# Mutational analysis of a nanobody modelled against a BolA family protein

The starting design is a 118-residue nanobody (VHH) that lies across helix, strand and loop surfaces of a BolA family protein from an unclassified Polynucleobacter. All structures are predictions, and the binding outcomes are computed from their interfaces, not measured.

Target sequence: MDTSNSTSRNGRIDKYEVALKQALPIDSLKIEDESHLHAGHVGAQGGAGHYRIFIKTPAFNGLTRVQQHRLVYDALSAWMPDEIHALAIVIQ

Starting nanobody: EVQLQESGGGLVQAGGSLRLSCAASGSSISDANVGWYRQAPGKQREVVAVIYLGGIIKYVDSVKGRFTISRDNAKNTVYLQMNSLKPEDTAVYYCNVEDPLSDFYTEWGKGTLVTVSS

Predicted structure:
Amino acid sequence: MDTSNSTSRNGRIDKYEVALKQALPIDSLKIEDESHLHAGHVGAQGGAGHYRIFIKTPAFNGLTRVQQHRLVYDALSAWMPDEIHALAIVIQ
Amino acid sequence: EVQLQESGGGLVQAGGSLRLSCAASGSSISDANVGWYRQAPGKQREVVAVIYLGGIIKYVDSVKGRFTISRDNAKNTVYLQMNSLKPEDTAVYYCNVEDPLSDFYTEWGKGTLVTVSS
């Protein structure tokens, strides 16, 4: 799979959703691009963005917040740091 | 609040090595993304290396195999070991902390200059 088709910001969320659904048993999932809230942030100057991930998954049961982030980072690692500067997880 | 102080920059010949340190004070950085960025004159600041929350480490391709990021949580310090330095590595190097658990709270160091001469 070619993951380099990331120059369009509009297509980024779709592939992140696919990757998360392939890696984790997802009950619900929504990803918001919050890059506009952080537009002056130096770490985003190369086009990398800030994302908030609203997610419900039994894979998080019994995990700490750090471990929950690790599962998400593992699923999306192909786009870090080039497209994803930072992400935050909101558990539903 | 976290305060960051870089050290270890300087002038070095191509092929040489430097070790950068970033001492954090105020709060622990153990539960945050920590990283090194660099900015050459006239260019945008770019990522060099990051340790993400949960332990995943990523490098920009141009430094892979030559640079190593690490941290010592007991000393609240982040390091960048730079080997096989090239003139194109010349930049001001900045330490960064970003806490995704605190709504992306972010701090930057003041930077340390690395000059690599040919």

Numbering is sequential along each chain, with no antibody scheme applied. In CDR2, the binder's Y52, L53 and I56 gather around Y73 on a target helix. In CDR3, L101 meets target R65 and H69, F104 rests on the target's strands, and D103 forms a salt bridge with target R52. The framework touches target loops at V42, Q45 and P81. Mutations always refer to the binder, and each trial is compared with the current lead, initially the starting design.

## Trial 1: L53I

L53 in CDR2 lies against target V66, H69 and Y73. With isoleucine here, the modelled interface improves, and the variant becomes the current lead. I53 keeps the same partners, so its β-branched shape may simply fit the helix better. Elsewhere, binder P100 reaches target H69, while binder E98 loses its hydrogen bond to target H85 and binder F104 leaves target H38.

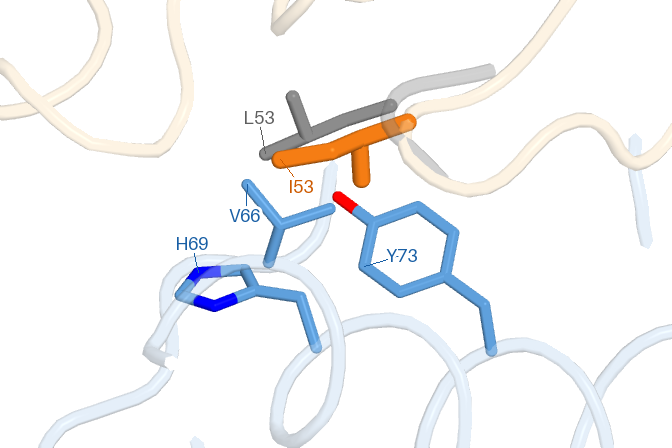
L53I beside target V66, H69 and Y73, with the old side chain gray, the new one orange and target residues blue. Throughout, dashed lines are the polar contacts of just the one model drawn; the text counts only contacts that most of the models share.

## Trial 2: L101I

L101 in CDR3 contacts target R65 and H69. The isoleucine variant is a poorer predicted binder, and leucine stays. The partners are unchanged and do not explain the loss, though branching near the backbone may be awkward in this loop.

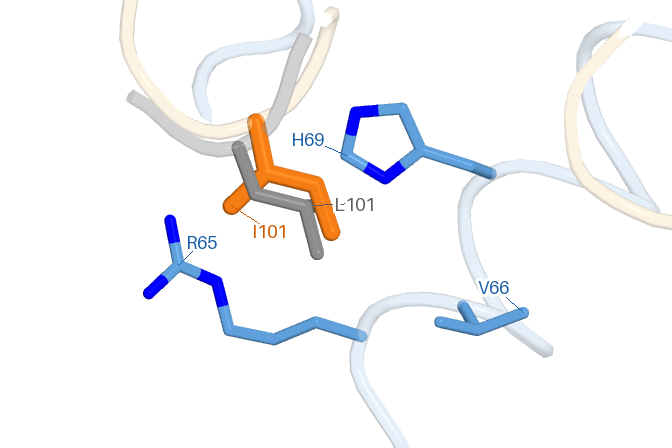
L101I with target R65, V66 and H69.

## Trial 3: Y52S+K58E

In CDR2, Y52 touches target Y73 and M80, while K58 hydrogen-bonds to the backbone of target S77 and lies along S77, M80 and P81. The pair is expected to reduce affinity sharply, and no reliable binding mode emerges. Losing the aromatic ring or replacing lysine's hydrogen-bond donor with an acid could each be responsible.

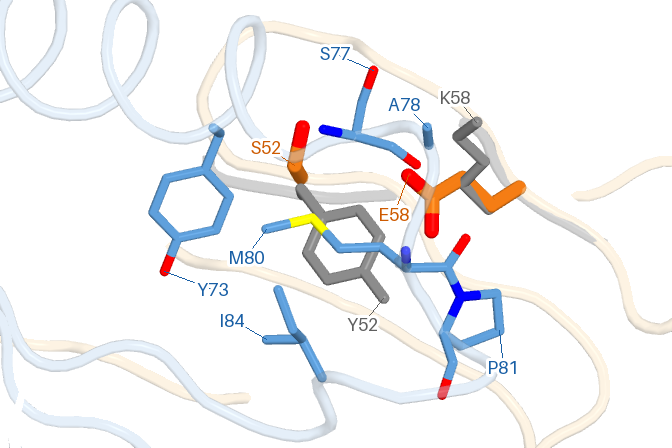
Y52S+K58E overlaid on the earlier design's pose, near target Y73, S77, M80 and P81.

## Trial 4: I53F

Binder I53 sits against target V66, H69 and Y73. Phenylalanine makes the modelled interface deteriorate severely, leaving the nanobody's placement uncertain. A site that accepts leucine and isoleucine probably lacks room for a rigid ring.

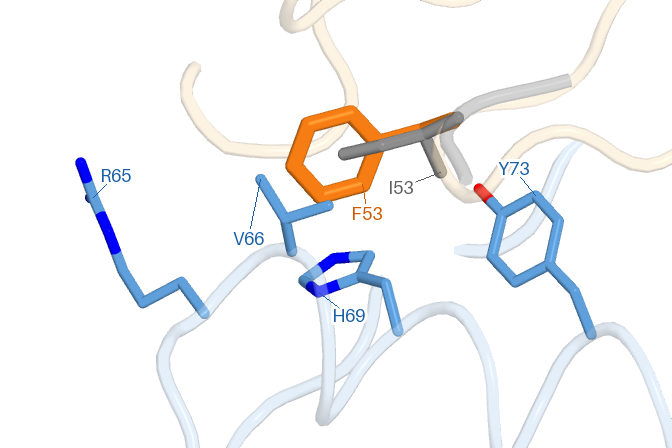
I53F with target R65, V66, H69 and Y73.

## Trial 5: E98R

E98 in CDR3 only grazes target H85 and A86. The arginine variant is a far poorer predicted binder and cannot be positioned with confidence. Such light contact does not explain the effect; the acid may support the CDR3 conformation or complement this histidine-rich surface.

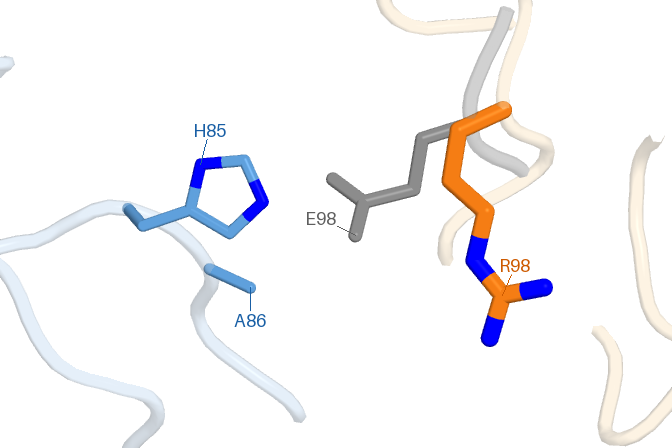
E98R overlaid on the earlier design's pose, beside target H85 and A86.

## Trial 6: Y52N

Binder Y52 rests on target Y73 and M80. Asparagine is expected to reduce affinity greatly, and the predicted complex becomes unreliable. A small polar amide presumably cannot replace the ring's broad contact with aromatic and methionine side chains.

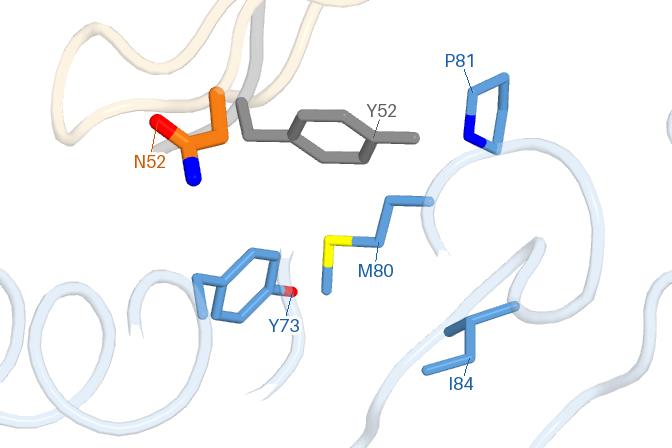
Y52N overlaid on the earlier design's pose, among target Y73, M80, P81 and I84.

## Trial 7: N33V+P100T

N33 in CDR1 hydrogen-bonds to target Y73, and P100 in CDR3 touches target H69. The modelled interface deteriorates markedly, with no dependable arrangement of the chains. Valine cannot make the side-chain hydrogen bond and threonine lacks proline's rigidity, but their effects cannot be separated.

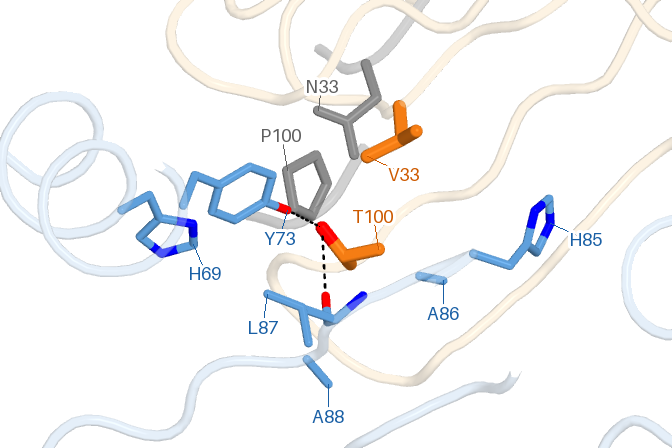
N33V+P100T near target H69, Y73 and H85 to A88.

## Trial 8: G54V+F104L

G54 in CDR2 hydrogen-bonds through its backbone to target R70, and F104 in CDR3 covers target A86, L87 and A88. This variant is a much poorer predicted binder, and its orientation is unresolved. Valine may strain the CDR2 turn, or leucine may cover too little of the strand.

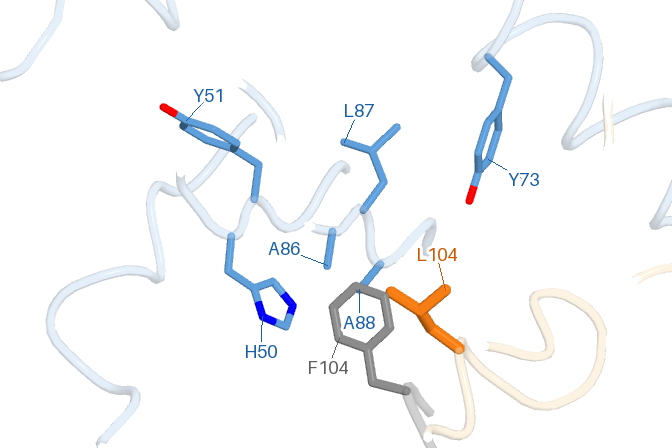
F104L with target H50, Y51 and A86 to A88.

## Trial 9: G54Q+E98I

Binder G54 supplies the backbone bond to target R70, whereas binder E98 sits at the margin of target H85 and A86. A large reduction in affinity is expected, and the model settles on no credible complex. Crowding at position 54 and loss of the acid are both plausible causes.

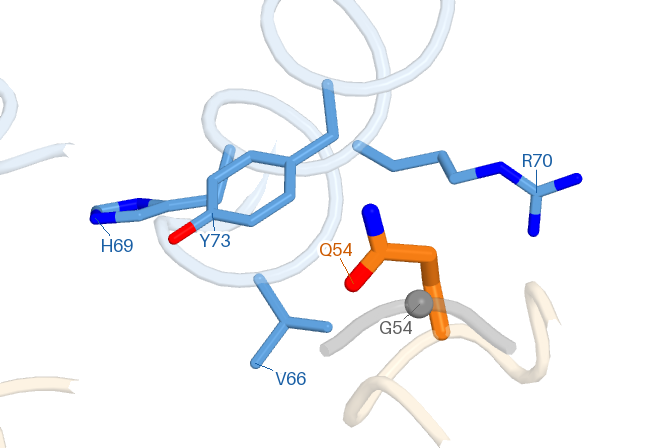
G54Q overlaid on the earlier design's pose, near target V66, H69, R70 and Y73.

## Trial 10: D31G+K58R

D31 in CDR1 touches target V66, and binder K58 engages target S77, M80 and P81. The modelled interface deteriorates, so neither mutation is kept. G31 makes no lasting contact, while R58 hydrogen-bonds to the backbones of target S77 and M80 but no longer packs against S77 or P81. Binder F104 regains target H38, and binder Q44 loses target Q45. The lost packing may outweigh the added polar contact.

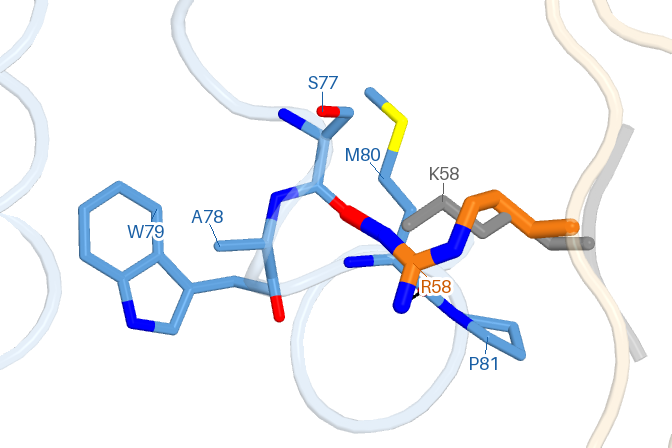
K58R beside the target segment from S77 to P81.

## Trial 11: P100E+F104Y

In CDR3, P100 meets target H69 and F104 lies over target A86 to A88. Together the mutations give a poorer predicted binder and are discarded. E100 hydrogen-bonds to target Y73 and the L87 backbone and contacts A86 and L87, while Y104 shifts to target H38 and H50. Binder E98 regains its bond to target H85, and binder D31 loses target V66. The new polar contacts apparently fail to compensate for moving the ring off the A86 to A88 strand.

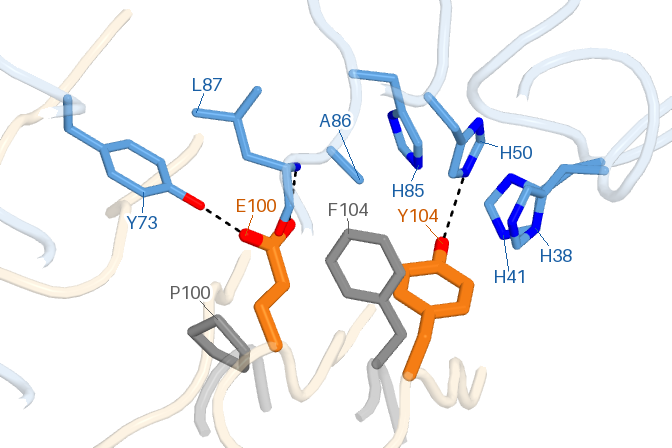
P100E+F104Y among target H38, H50, Y73, A86 and L87.

## Trial 12: I56L

I56 in CDR2 contacts target R70, Y73 and D74. Leucine leaves predicted affinity essentially unchanged, and the current lead stands. L56 retains R70 and Y73 but not D74, and binder K58 stops packing against target S77. Either aliphatic shape seems adequate here.

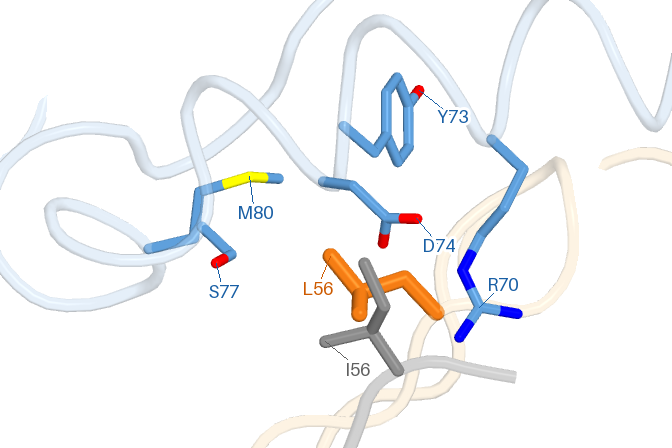
I56L with target R70, Y73, D74, S77 and M80.

## Trial 13: D31Q+Y52D

Binder D31 touches target V66, and binder Y52 lies on target Y73 and M80. The modelled interface deteriorates drastically, and the binding geometry is left in doubt. An acid in place of the ring is a likely cause, consistent with Y52N, although D31Q may contribute.

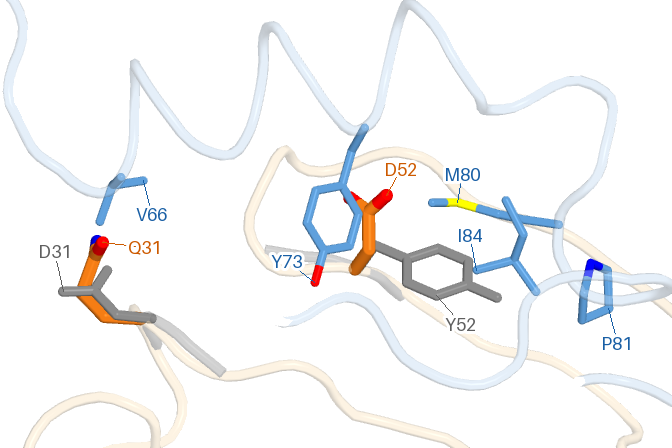
D31Q+Y52D overlaid on the earlier design's pose, near target V66, Y73 and M80.

## Trial 14: S30K+A32M

Neither S30 nor A32, both in CDR1, makes sustained contact with the target. The pair is expected to enhance affinity and is carried into the current lead. K30 and M32 also stay clear of the target, but binder P100 gains a backbone hydrogen bond to target H69, and binder F104 regains target H38. The benefit is probably indirect, perhaps through positioning of the neighboring CDR3, and cannot be assigned to either mutation.

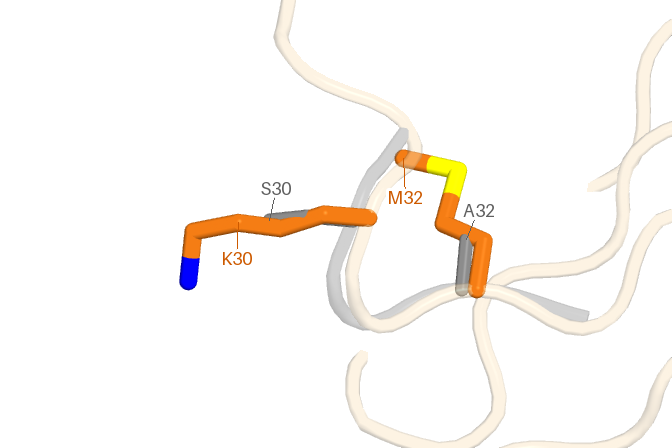
S30K+A32M, with no target residue close enough to be drawn.

## Trial 15: D31Y+G54Q

Binder D31 borders target V66, and the backbone of binder G54 bonds to target R70. The result is a far poorer predicted binder with no well-defined position on the target. Both mutations add bulk beside the same helix, and either could obstruct it.

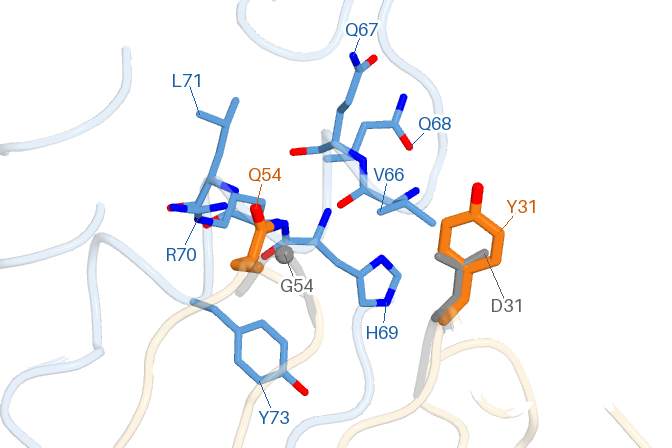
D31Y+G54Q overlaid on the earlier design's pose, along target V66 to Y73.

## Trial 16: I56L+L101M

In the current lead, I56 contacts target Y73, D74 and S77, and L101 contacts target R65 and H69. The modelled interface improves, and both mutations are adopted. L56 lies on target R70 and Y73, while M101 adds target V66 to leucine's partners. Binder K58 loses its packing against target S77, and binder P100 its backbone bond to target H69. Methionine's flexible reach is a plausible explanation, since I56L was neutral on an earlier lead, but L101M is not tested alone.

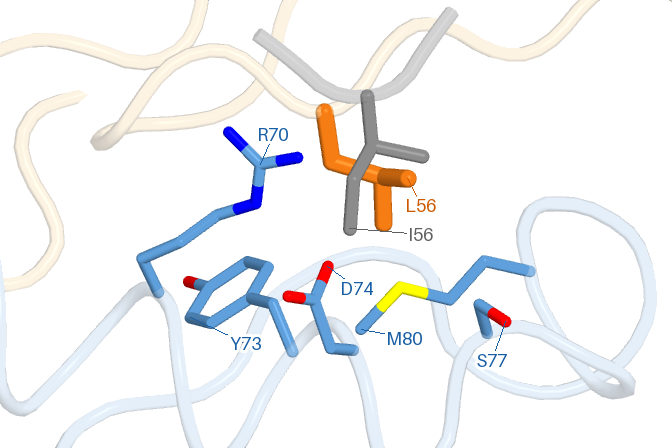
I56L shown against target R70, Y73, D74, S77 and M80.

## Trial 17: G54S+E98K

Binder G54 maintains its backbone bond to target R70, and binder E98 just brushes target A86. These mutations are expected to reduce affinity steeply, and no trustworthy complex is obtained. The charge reversal echoes E98R, so it remains unclear whether serine alone would fit at position 54.

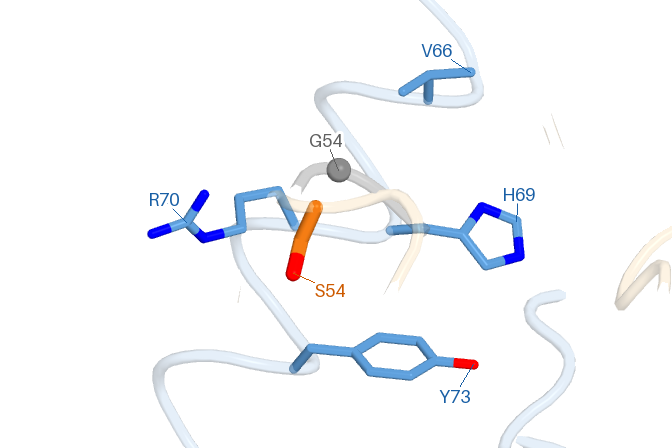
G54S overlaid on the earlier design's pose, beside target V66, H69, R70 and Y73.

## Trial 18: Y52T+E98L

Binder Y52 contacts target Y73 and M80, while binder E98 lies at the edge of target A86. The modelled interface deteriorates badly, and the nanobody's location becomes ambiguous. Both the ring and the acid are removed, and either loss might suffice.

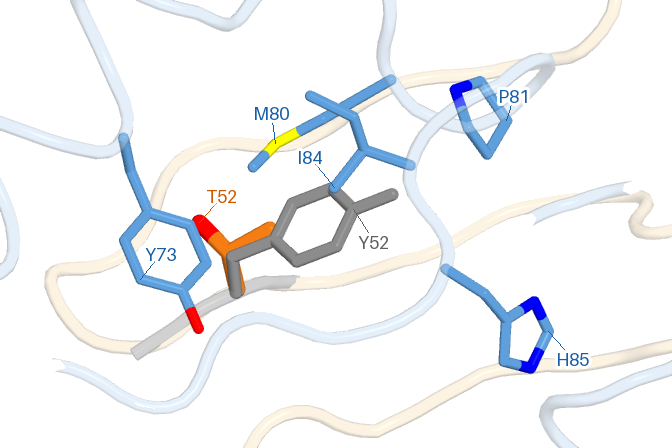
Y52T with target Y73, M80, P81, I84 and H85.

## Trial 19: Y52S+F104L

Binder Y52 covers target Y73 and M80, and binder F104 spans target H38, H50 and A86 to A88. This variant is a much poorer predicted binder, lacking a convincing docked arrangement. Removing both aromatic rings probably weakens separate patches, though the share due to F104L is unknown.

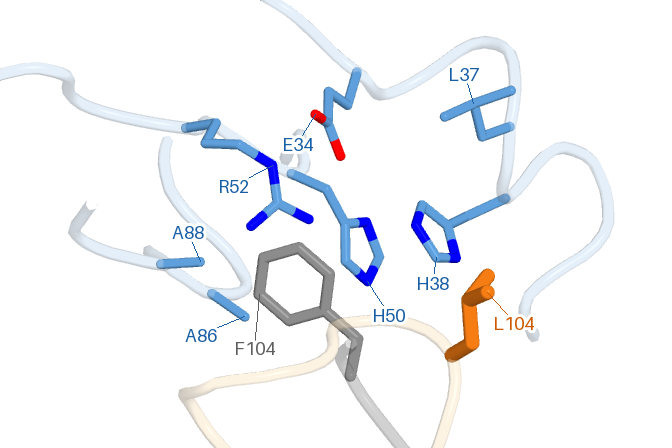
F104L overlaid on the earlier design's pose, near target H38, H50, A86 and A88.

## Final design and target preferences

The best design comes from trial 16 and carries S30K+A32M+L53I+I56L+L101M. It is a far better predicted binder than the starting design, with a confidently modelled interface.

Final nanobody: EVQLQESGGGLVQAGGSLRLSCAASGSSIKDMNVGWYRQAPGKQREVVAVIYIGGLIKYVDSVKGRFTISRDNAKNTVYLQMNSLKPEDTAVYYCNVEDPMSDFYTEWGKGTLVTVSS

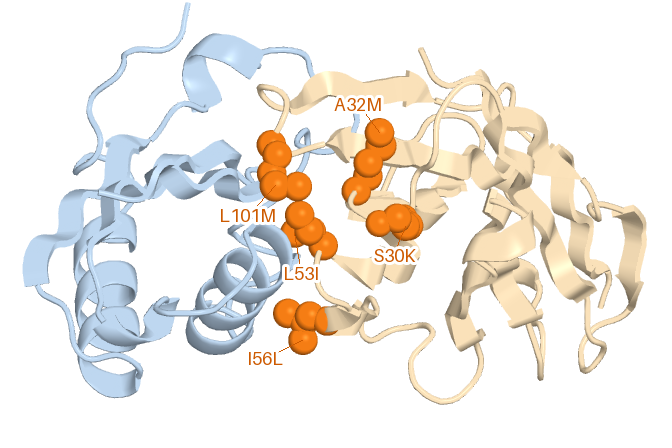
The final complex, with the target pale blue, the binder pale orange and side chains that differ from the start as orange spheres.

The predictions favor closely fitted hydrophobic side chains along the target helix from R65 to Y73. In the binder, that means tyrosine at 52 against target Y73 and M80, isoleucine at 53, and leucine or isoleucine at 56. Methionine at 101 is favored together with L56, as is the K30 and M32 pair outside the contact surface.

The best model also keeps binder F104 on the target's strands, P100 against target H69 and the D103 salt bridge to target R52. Binder G54 and K58 hydrogen-bond to target R70 and S77, respectively. The case for these residues is less direct, because D103 is never mutated and the others change only in pairs.

The predictions argue against small polar residues at binder position 52, phenylalanine at 53 and isoleucine at 101. They also favor retaining E98 despite its slight contact, since every variant that replaces it, like every variant that replaces G54, is expected to bind far more weakly.